Designing a minibinder against a TusA family sulfurtransferase

The target is a sulfurtransferase of the TusA family from Actinomycetes, and the sequence used may be one domain of the protein.

Target sequence: MSASVEELKALESPVVVDARGVSCPGPILAAKKQISGVPVGNVMQVLATDSGTLKDIPAWCKKMGHEYLGSFEEAGSINLFLRKAK

Its site spans two helices and a loop running from Val22 to Pro25. Nonpolar side chains, including Pro25, Ile28, Leu29, Ala59 and Trp60, lie among charged ones: Asp56 and Lys32, Lys33, Lys55, Lys62 and Lys63.

Starting binder, a helical protein of 94 residues: SPADERRMRRIRAKVVRRNPRATRRALESGDPALEFRLGARLGRQFMRMWDEGEDAAEEEDEEEDEDPDEAAVYFRMFFSNPRRLRRVLRRLEQ

Here is the predicted structure of the unmutated complex.
């Protein structure tokens, strides 16, 4: 169940991970590097251009137990949102 | 970052060097299920080296009833660029 674009844009104070221009598996590795610094309950926003991220990030969230909130594409960039669950 | 990209390439090449037969089988099998399983195994090795260092000991493959979506993440670590994997294999054969 994914949030709407408007809901995603309204999320407060996401930790932003910029993985634009980086091919698989770079976006996952960038998110993994920074997730340890994200407080439980807080949101991480991943910026990407590799379309594989649309499958990779949700699967990584499922593996780690984080909540995948949704994504949208804007201005050639993919914006993926997740909430740290533990 | 450019440094992370160099590290990814270095580790990927090292996984191929440690597992040349599995890499070849995964690239050439013609069997999608085998290709997927072997690719995921190689991706798990990549992640271990990334997390623990390039000298991380190769551990016994834990045969797992894993979620296909999770295995797909590991699979894509190698099969996002199969042409590059074939190039590394060719160099090892010389």

All structures and binding outcomes here are computational estimates, and none has been measured. Each round changes the working design, meaning the best so far, and is compared with it. Changes carry forward only when they improve on it.

Round 1. How should the D51L variant rank against the working design in predicted binding to the target? Result: below it. Binder Asp51, on helix 3, forms a salt bridge with target Lys32. Leucine has no charge to offer the lysine, a likely reason for the decline, though the variant cannot be placed reliably on the target.

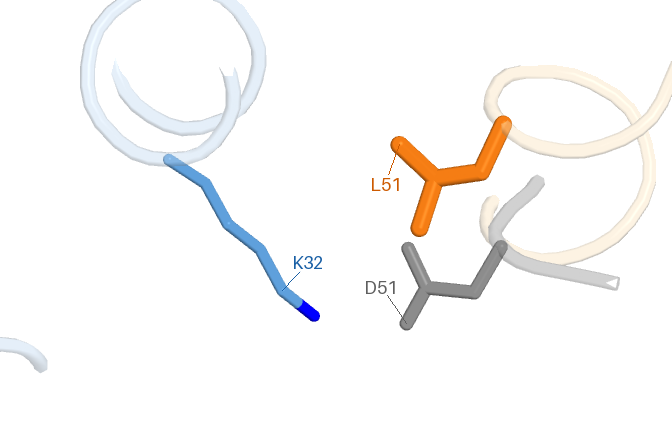
D51L near target Lys32, with the old side chain gray, the new one orange and the target residue blue. Throughout, dashed lines are the polar contacts of just the one model drawn; the description keeps to bonds found in a majority of the models.

Round 2. How would M77F change the binder's engagement with the target? Result: predicted engagement stays about the same. Binder Met77, on helix 4, rests against target Pro25. Phenylalanine is also nonpolar and might serve similarly, but its contacts are unknown because the modelled arrangement is uncertain.

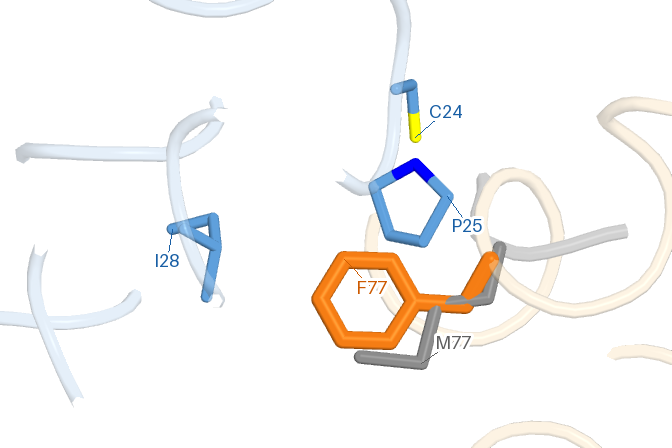
M77F with target Cys24, Pro25 and Ile28.

Round 3. Is the R12I variant predicted to bind less well than the working design? Result: no, comparable binding is predicted. Binder Arg12, on helix 1, only grazes target Cys24 and Pro25, and isoleucine makes no lasting contact. Elsewhere, gains and losses may cancel: binder Asp4 and Met77 reach target Lys33 and Ile28 respectively, while binder Met8 leaves target Leu29 and binder Phe46 leaves target Pro25.

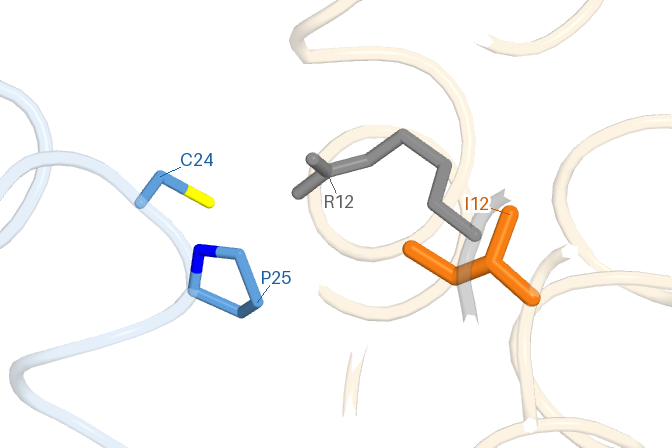
R12I with target Cys24 and Pro25.

Round 4. How should the E70W variant rank against the working design? Result: far above it in predicted binding. Binder Glu70, on helix 4, lies against only target Lys63. Tryptophan keeps that contact and extends to target Ile28, Ala59 and Trp60, so its broad ring probably covers a nonpolar patch that glutamate suits poorly. Elsewhere, binder Asp4 gains a salt bridge with target Lys33, binder Arg12 a hydrogen bond to the backbone of target Cys24, and binder Val73 a contact with target Ile28. E70W carries forward.

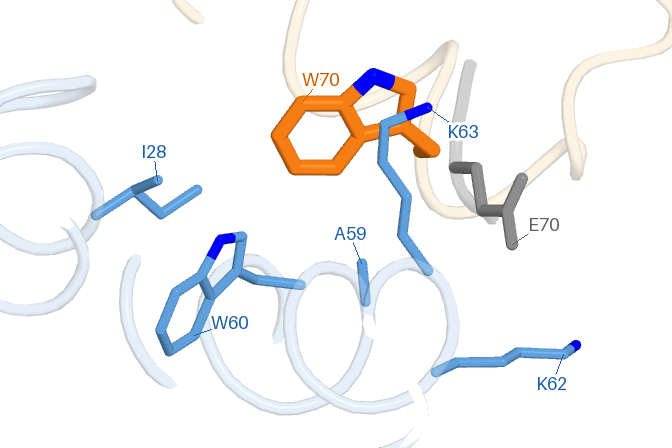
E70W with target Ile28, Ala59, Trp60, Lys62 and Lys63.

Round 5. How would G43W with M77F change engagement? Result: the pair is predicted to weaken it. Binder Gly43, on helix 3, has no regular target contact, whereas tryptophan reaches target Pro25, which residue 77 of the binder still touches. Binder Glu5 gains hydrogen bonding to target Ser23, but binder Phe46 leaves target Pro25, and the binder's Asp4 bridge and Arg12 hydrogen bond disappear. The added rings may crowd the proline.

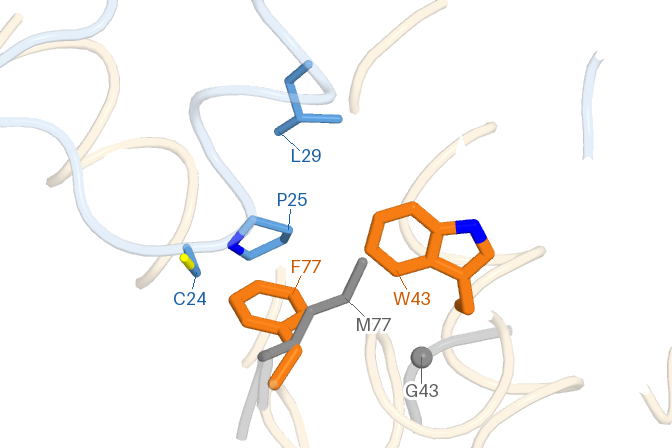
G43W and M77F with target Cys24, Pro25 and Leu29.

Round 6. Is the D69E variant expected to bind less well? Result: yes, weaker binding is predicted. Binder Asp69, on helix 4, forms a salt bridge with target Lys62, while glutamate merely brushes that lysine and target Ala59. The charge is the same, so the extra length probably misplaces it. The binder also loses its Asp4 bridge and the contacts of its Val73 and Arg76 with target Ile28 and Cys24 respectively.

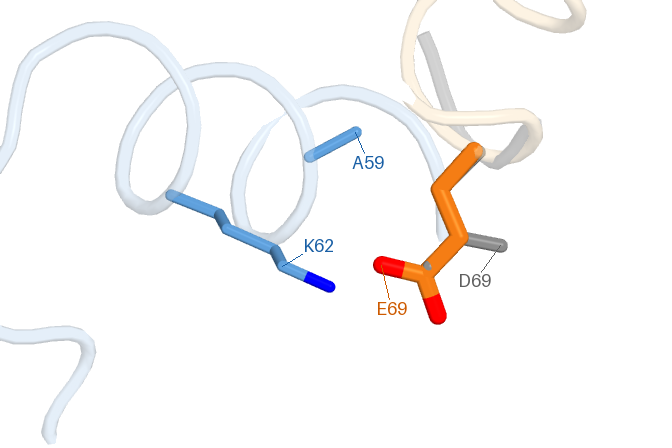
D69E with target Ala59 and Lys62.

Round 7. Where should the R12F variant rank against the working design? Result: below it in predicted binding. Binder Arg12 now donates a hydrogen bond to the backbone of target Cys24. Phenylalanine cannot do so and finds no stable contact, and binder Val73 and Arg76 again leave target Ile28 and Cys24. Replacing arginine may cost more than in round 3 because it now has a bond to lose, although the substitute also differs.

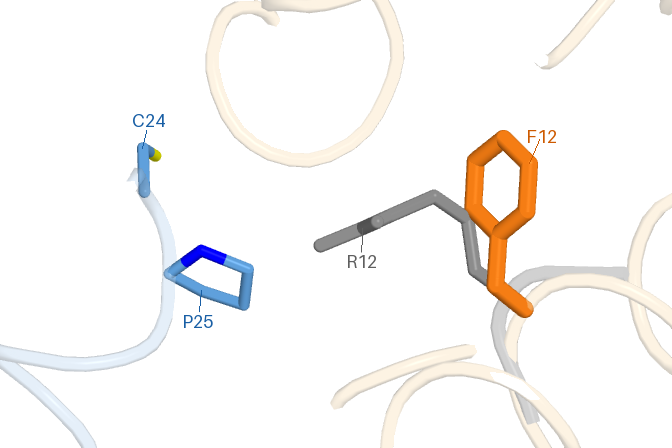
R12F with target Cys24 and Pro25.

Round 8. How would R41K with G43W change engagement? Result: modelled engagement weakens greatly. Neither arginine nor lysine at binder position 41, on helix 3, keeps contact with the target. Binder Trp43 again meets target Pro25, and binder Glu5 bonds to target Ser23 as the binder's Asp4 bridge goes. Bulk in place of glycine may shift helix 1, but the two changes cannot be separated.

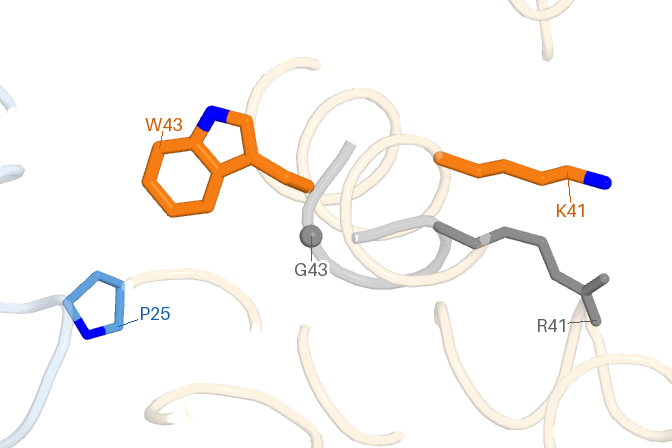
R41K and G43W with target Pro25.

Round 9. Is weaker binding predicted for R12I with V73H? Result: yes, much weaker binding is predicted. Binder Val73, on helix 4, sits against target Ile28 and Asp56. Histidine keeps both, touches target Pro25 and hydrogen bonds to target Asp56, while binder Ile12 gives up the bond to target Cys24. That loss, a larger polar ring beside nonpolar residues, or both may outweigh the new contacts.

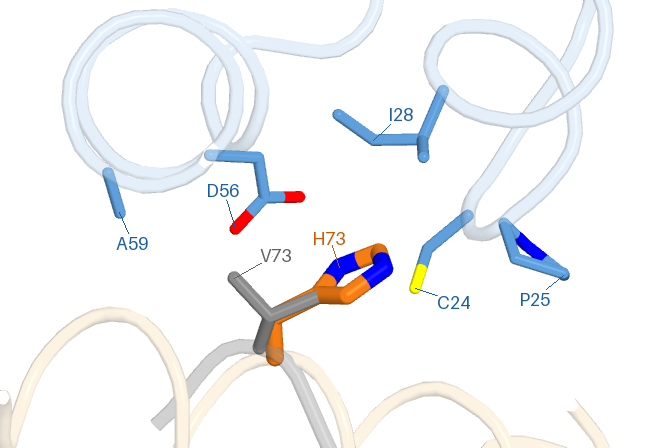
V73H with target Cys24, Pro25, Ile28, Asp56 and Ala59.

Round 10. How should D69E with M77F rank against the working design? Result: about level in predicted binding. Binder Glu69 keeps the bridge to target Lys62 this time, and binder Phe77 stays on target Pro25. Binder Met8 leaves target Gly26, and binder Arg12 and Arg76 lose their links to target Cys24, so losing the backbone hydrogen bond is not always costly. The surviving bridge may explain the contrast with round 6.

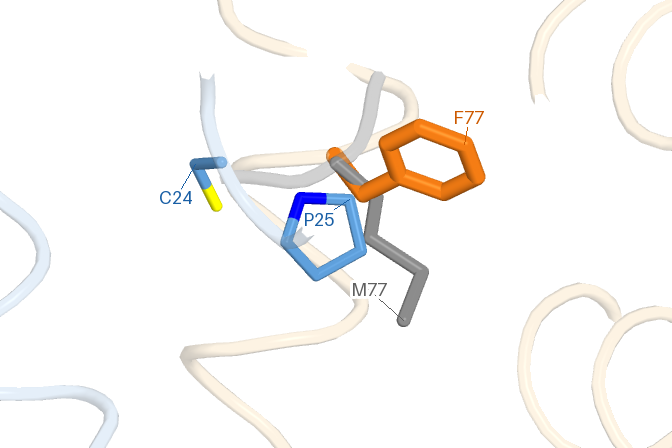
M77F with target Cys24 and Pro25.

Round 11. What would M8F with D51R do to engagement? Result: it is predicted to weaken sharply. Binder Met8, on helix 1, fits against target Pro25, Gly26 and Leu29, where a rigid ring may be awkward. Arginine at binder position 51 replaces the partner of target Lys32 with a like charge. Either could hurt, but the model gives no dependable arrangement to check.

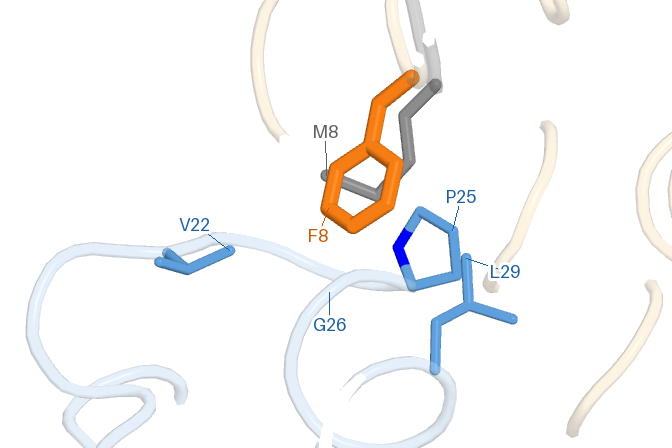
M8F with target Val22, Pro25, Gly26 and Leu29.

Round 12. Is the variant with E59D and M77F predicted to bind less well? Result: yes, weaker binding is expected. Binder position 59, in a loop, holds no target contact with either acid, and binder Phe77 remains against target Pro25. The binder loses its Asp4 bridge and the links from its Arg12 and Arg76 to target Cys24. Which change causes this is unclear.

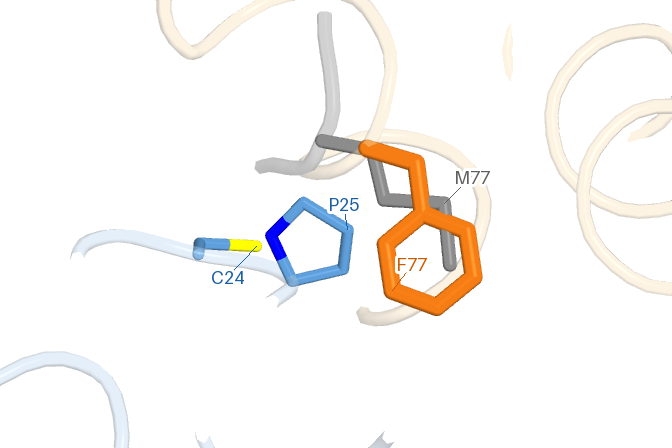
M77F with target Cys24 and Pro25.

Round 13. How should E52N with F75Y rank against the working design? Result: above it in predicted binding. Binder position 52, on helix 3, loses a negative charge, and position 75, on helix 4, gains a hydroxyl. Neither makes lasting contact with the target before or after, so contacts do not explain the gain, and neither change can be credited alone. Both carry forward alongside E70W.

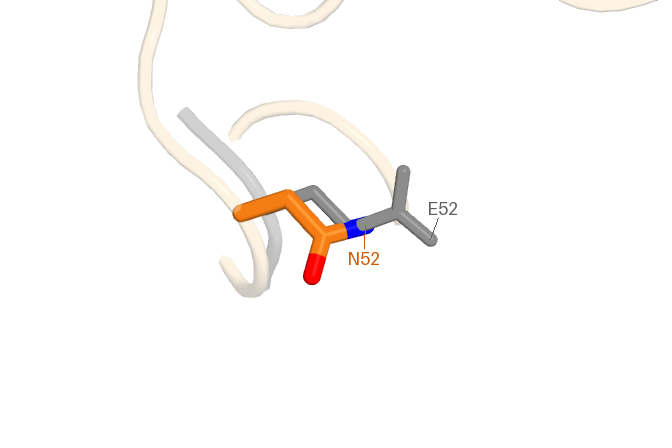
E52N, with no target residue near enough to be drawn.

Round 14. How would L38V with G43W change engagement? Result: predicted engagement weakens greatly. Binder position 38, on helix 3, has no regular target contact as leucine or valine. Binder Trp43 once more meets target Pro25 while the binder's Asp4 bridge breaks. The repetition casts suspicion on the tryptophan, though valine also suits helices less well than leucine.

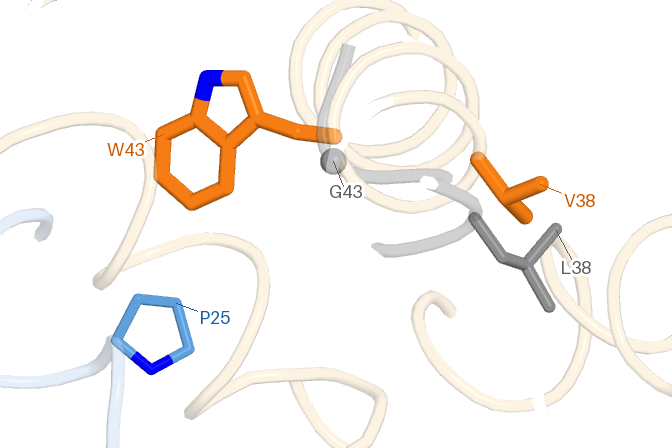
L38V and G43W with target Pro25.

Round 15. Is weaker binding expected from D51E with A72G? Result: yes, weaker binding is predicted. Binder Glu51 retains the salt bridge to target Lys32, and binder position 72 has no stable target contact either way. Binder Arg76 now lies close to the like charge of target Lys55. That repulsion, the longer acid, or glycine loosening helix 4 could each contribute.

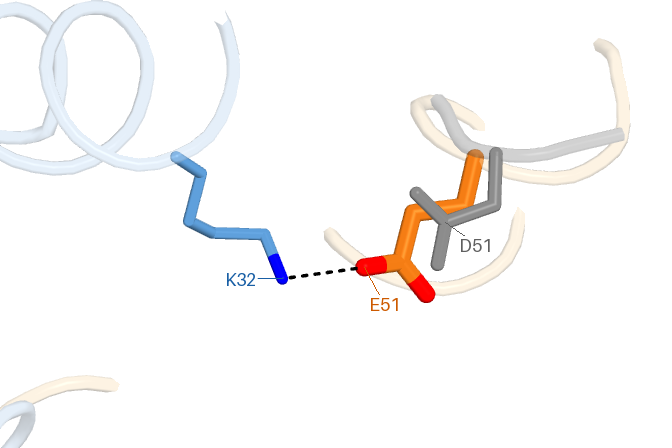
D51E with target Lys32.

Round 16. How should D69E with M77F rank against the present working design? Result: far below it in predicted binding. Binder Glu69 loses the salt bridge and only skims target Ala59 and Lys62. Binder Phe77 touches target Ile28 as well as Pro25, while binder Trp70 loses that isoleucine, suggesting that the rings compete. The binder's Arg12 hydrogen bond and its Phe46 contact with target Leu29 also go. The same pair is level in round 10, so its effect appears to depend on the surrounding sequence.

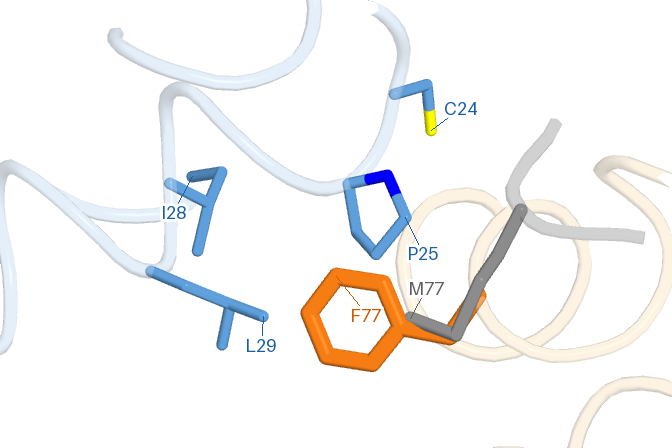
M77F with target Cys24, Pro25, Ile28 and Leu29.

Round 17. How would D51E alone change engagement? Result: modelled engagement weakens greatly. The bridge to target Lys32 survives, but binder Trp70 and Val73 both lose target Ile28. Holding the bridge with a longer side chain may shift the binder's seating. The contacts leave unexplained why the decline is smaller with A72G in round 15.

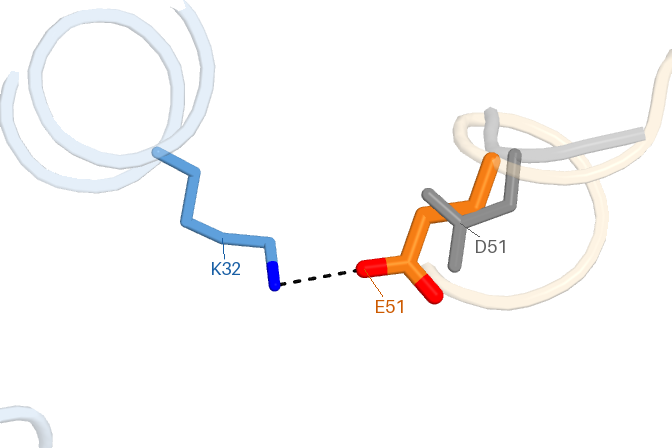
D51E with target Lys32.

Round 18. Is the variant with G43W and D51E predicted to bind less well? Result: yes, much weaker binding is expected. Binder Trp43 meets target Pro25, binder Glu51 still pairs with target Lys32, and binder Glu5 gains a hydrogen bond to target Ser23. The binder loses its Asp4 bridge and its Arg76 contact with target Lys55. Since D51E alone is very costly, the tryptophan's share is uncertain.

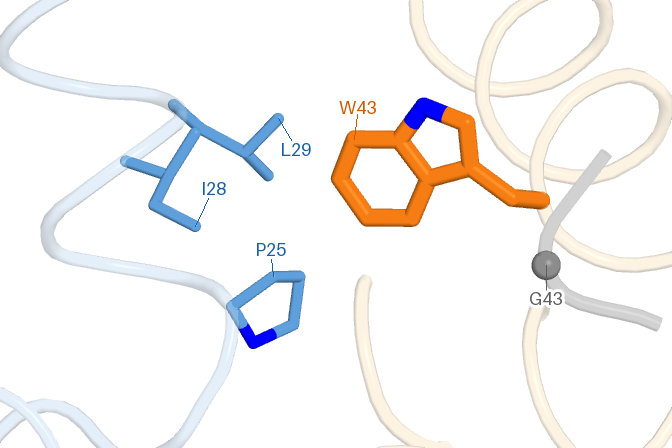
G43W with target Pro25, Ile28 and Leu29.

Round 19. Where should D51E with D69E rank against the working design? Result: far below it in predicted binding. The glutamates keep their bridges to target Lys32 and Lys62, yet the binder loses its Asp4 bridge, its Arg12 hydrogen bond and its Phe46 contact with target Leu29. Longer acids seem able to preserve their own pairings while disturbing contacts elsewhere.

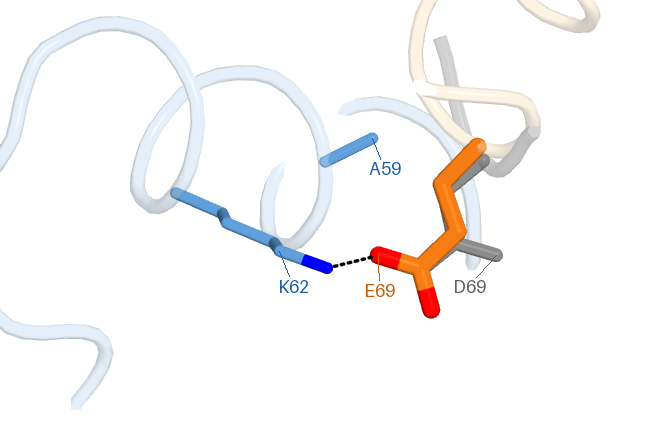
D69E with target Ala59 and Lys62.

The best design overall comes from round 13 and carries E52N, E70W and F75Y. It is predicted to bind far better than the starting binder, and its interface is modelled with confidence.

Final sequence: SPADERRMRRIRAKVVRRNPRATRRALESGDPALEFRLGARLGRQFMRMWDNGEDAAEEEDEEEDEDPDWAAVYYRMFFSNPRRLRRVLRRLEQ

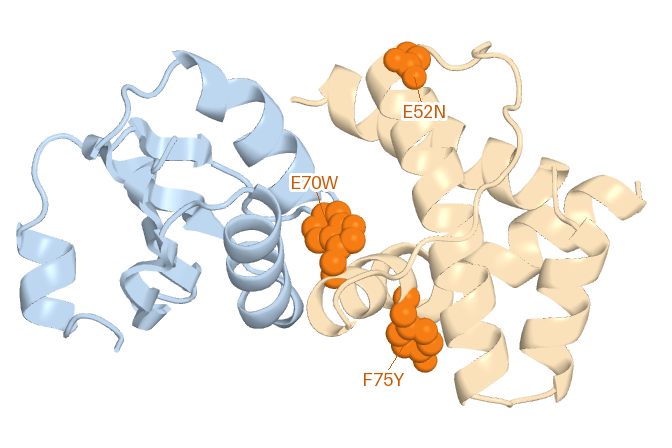
The whole final complex, with the target pale blue, the binder pale orange and the side chains that differ from the start as orange spheres.

What does this target want from a binder? The predictions favor nonpolar cover for its nonpolar surface, above all tryptophan at binder position 70 against target Ile28, Ala59, Trp60 and Lys63, with binder Val73 alongside. Binder Met8, Phe46, Met47, Trp50 and Met77 cover the region around target Pro25 and Leu29. Binder Asn52 and Tyr75 are favored as a pair, for reasons the contacts do not reveal.

Around this surface, the predictions favor complementary charges of suitable length, particularly short aspartates at binder positions 51 and 69, facing target Lys32 and Lys62. In the final model, binder Asp4, Asp67 and Arg76 also pair with target Lys33, Lys62 and Asp56 respectively, and binder Arg12 bonds to the backbone of target Cys24.

In the binder, the predictions argue against removing the charge of Asp51, lengthening Asp51 or Asp69, or putting phenylalanine at position 12. Phenylalanine at 77 brings no gain. Variants containing Trp43, His73, Phe8 or Arg51 fare poorly, though these appear only in combinations. An added contact is best judged by what happens to the rest of the interface.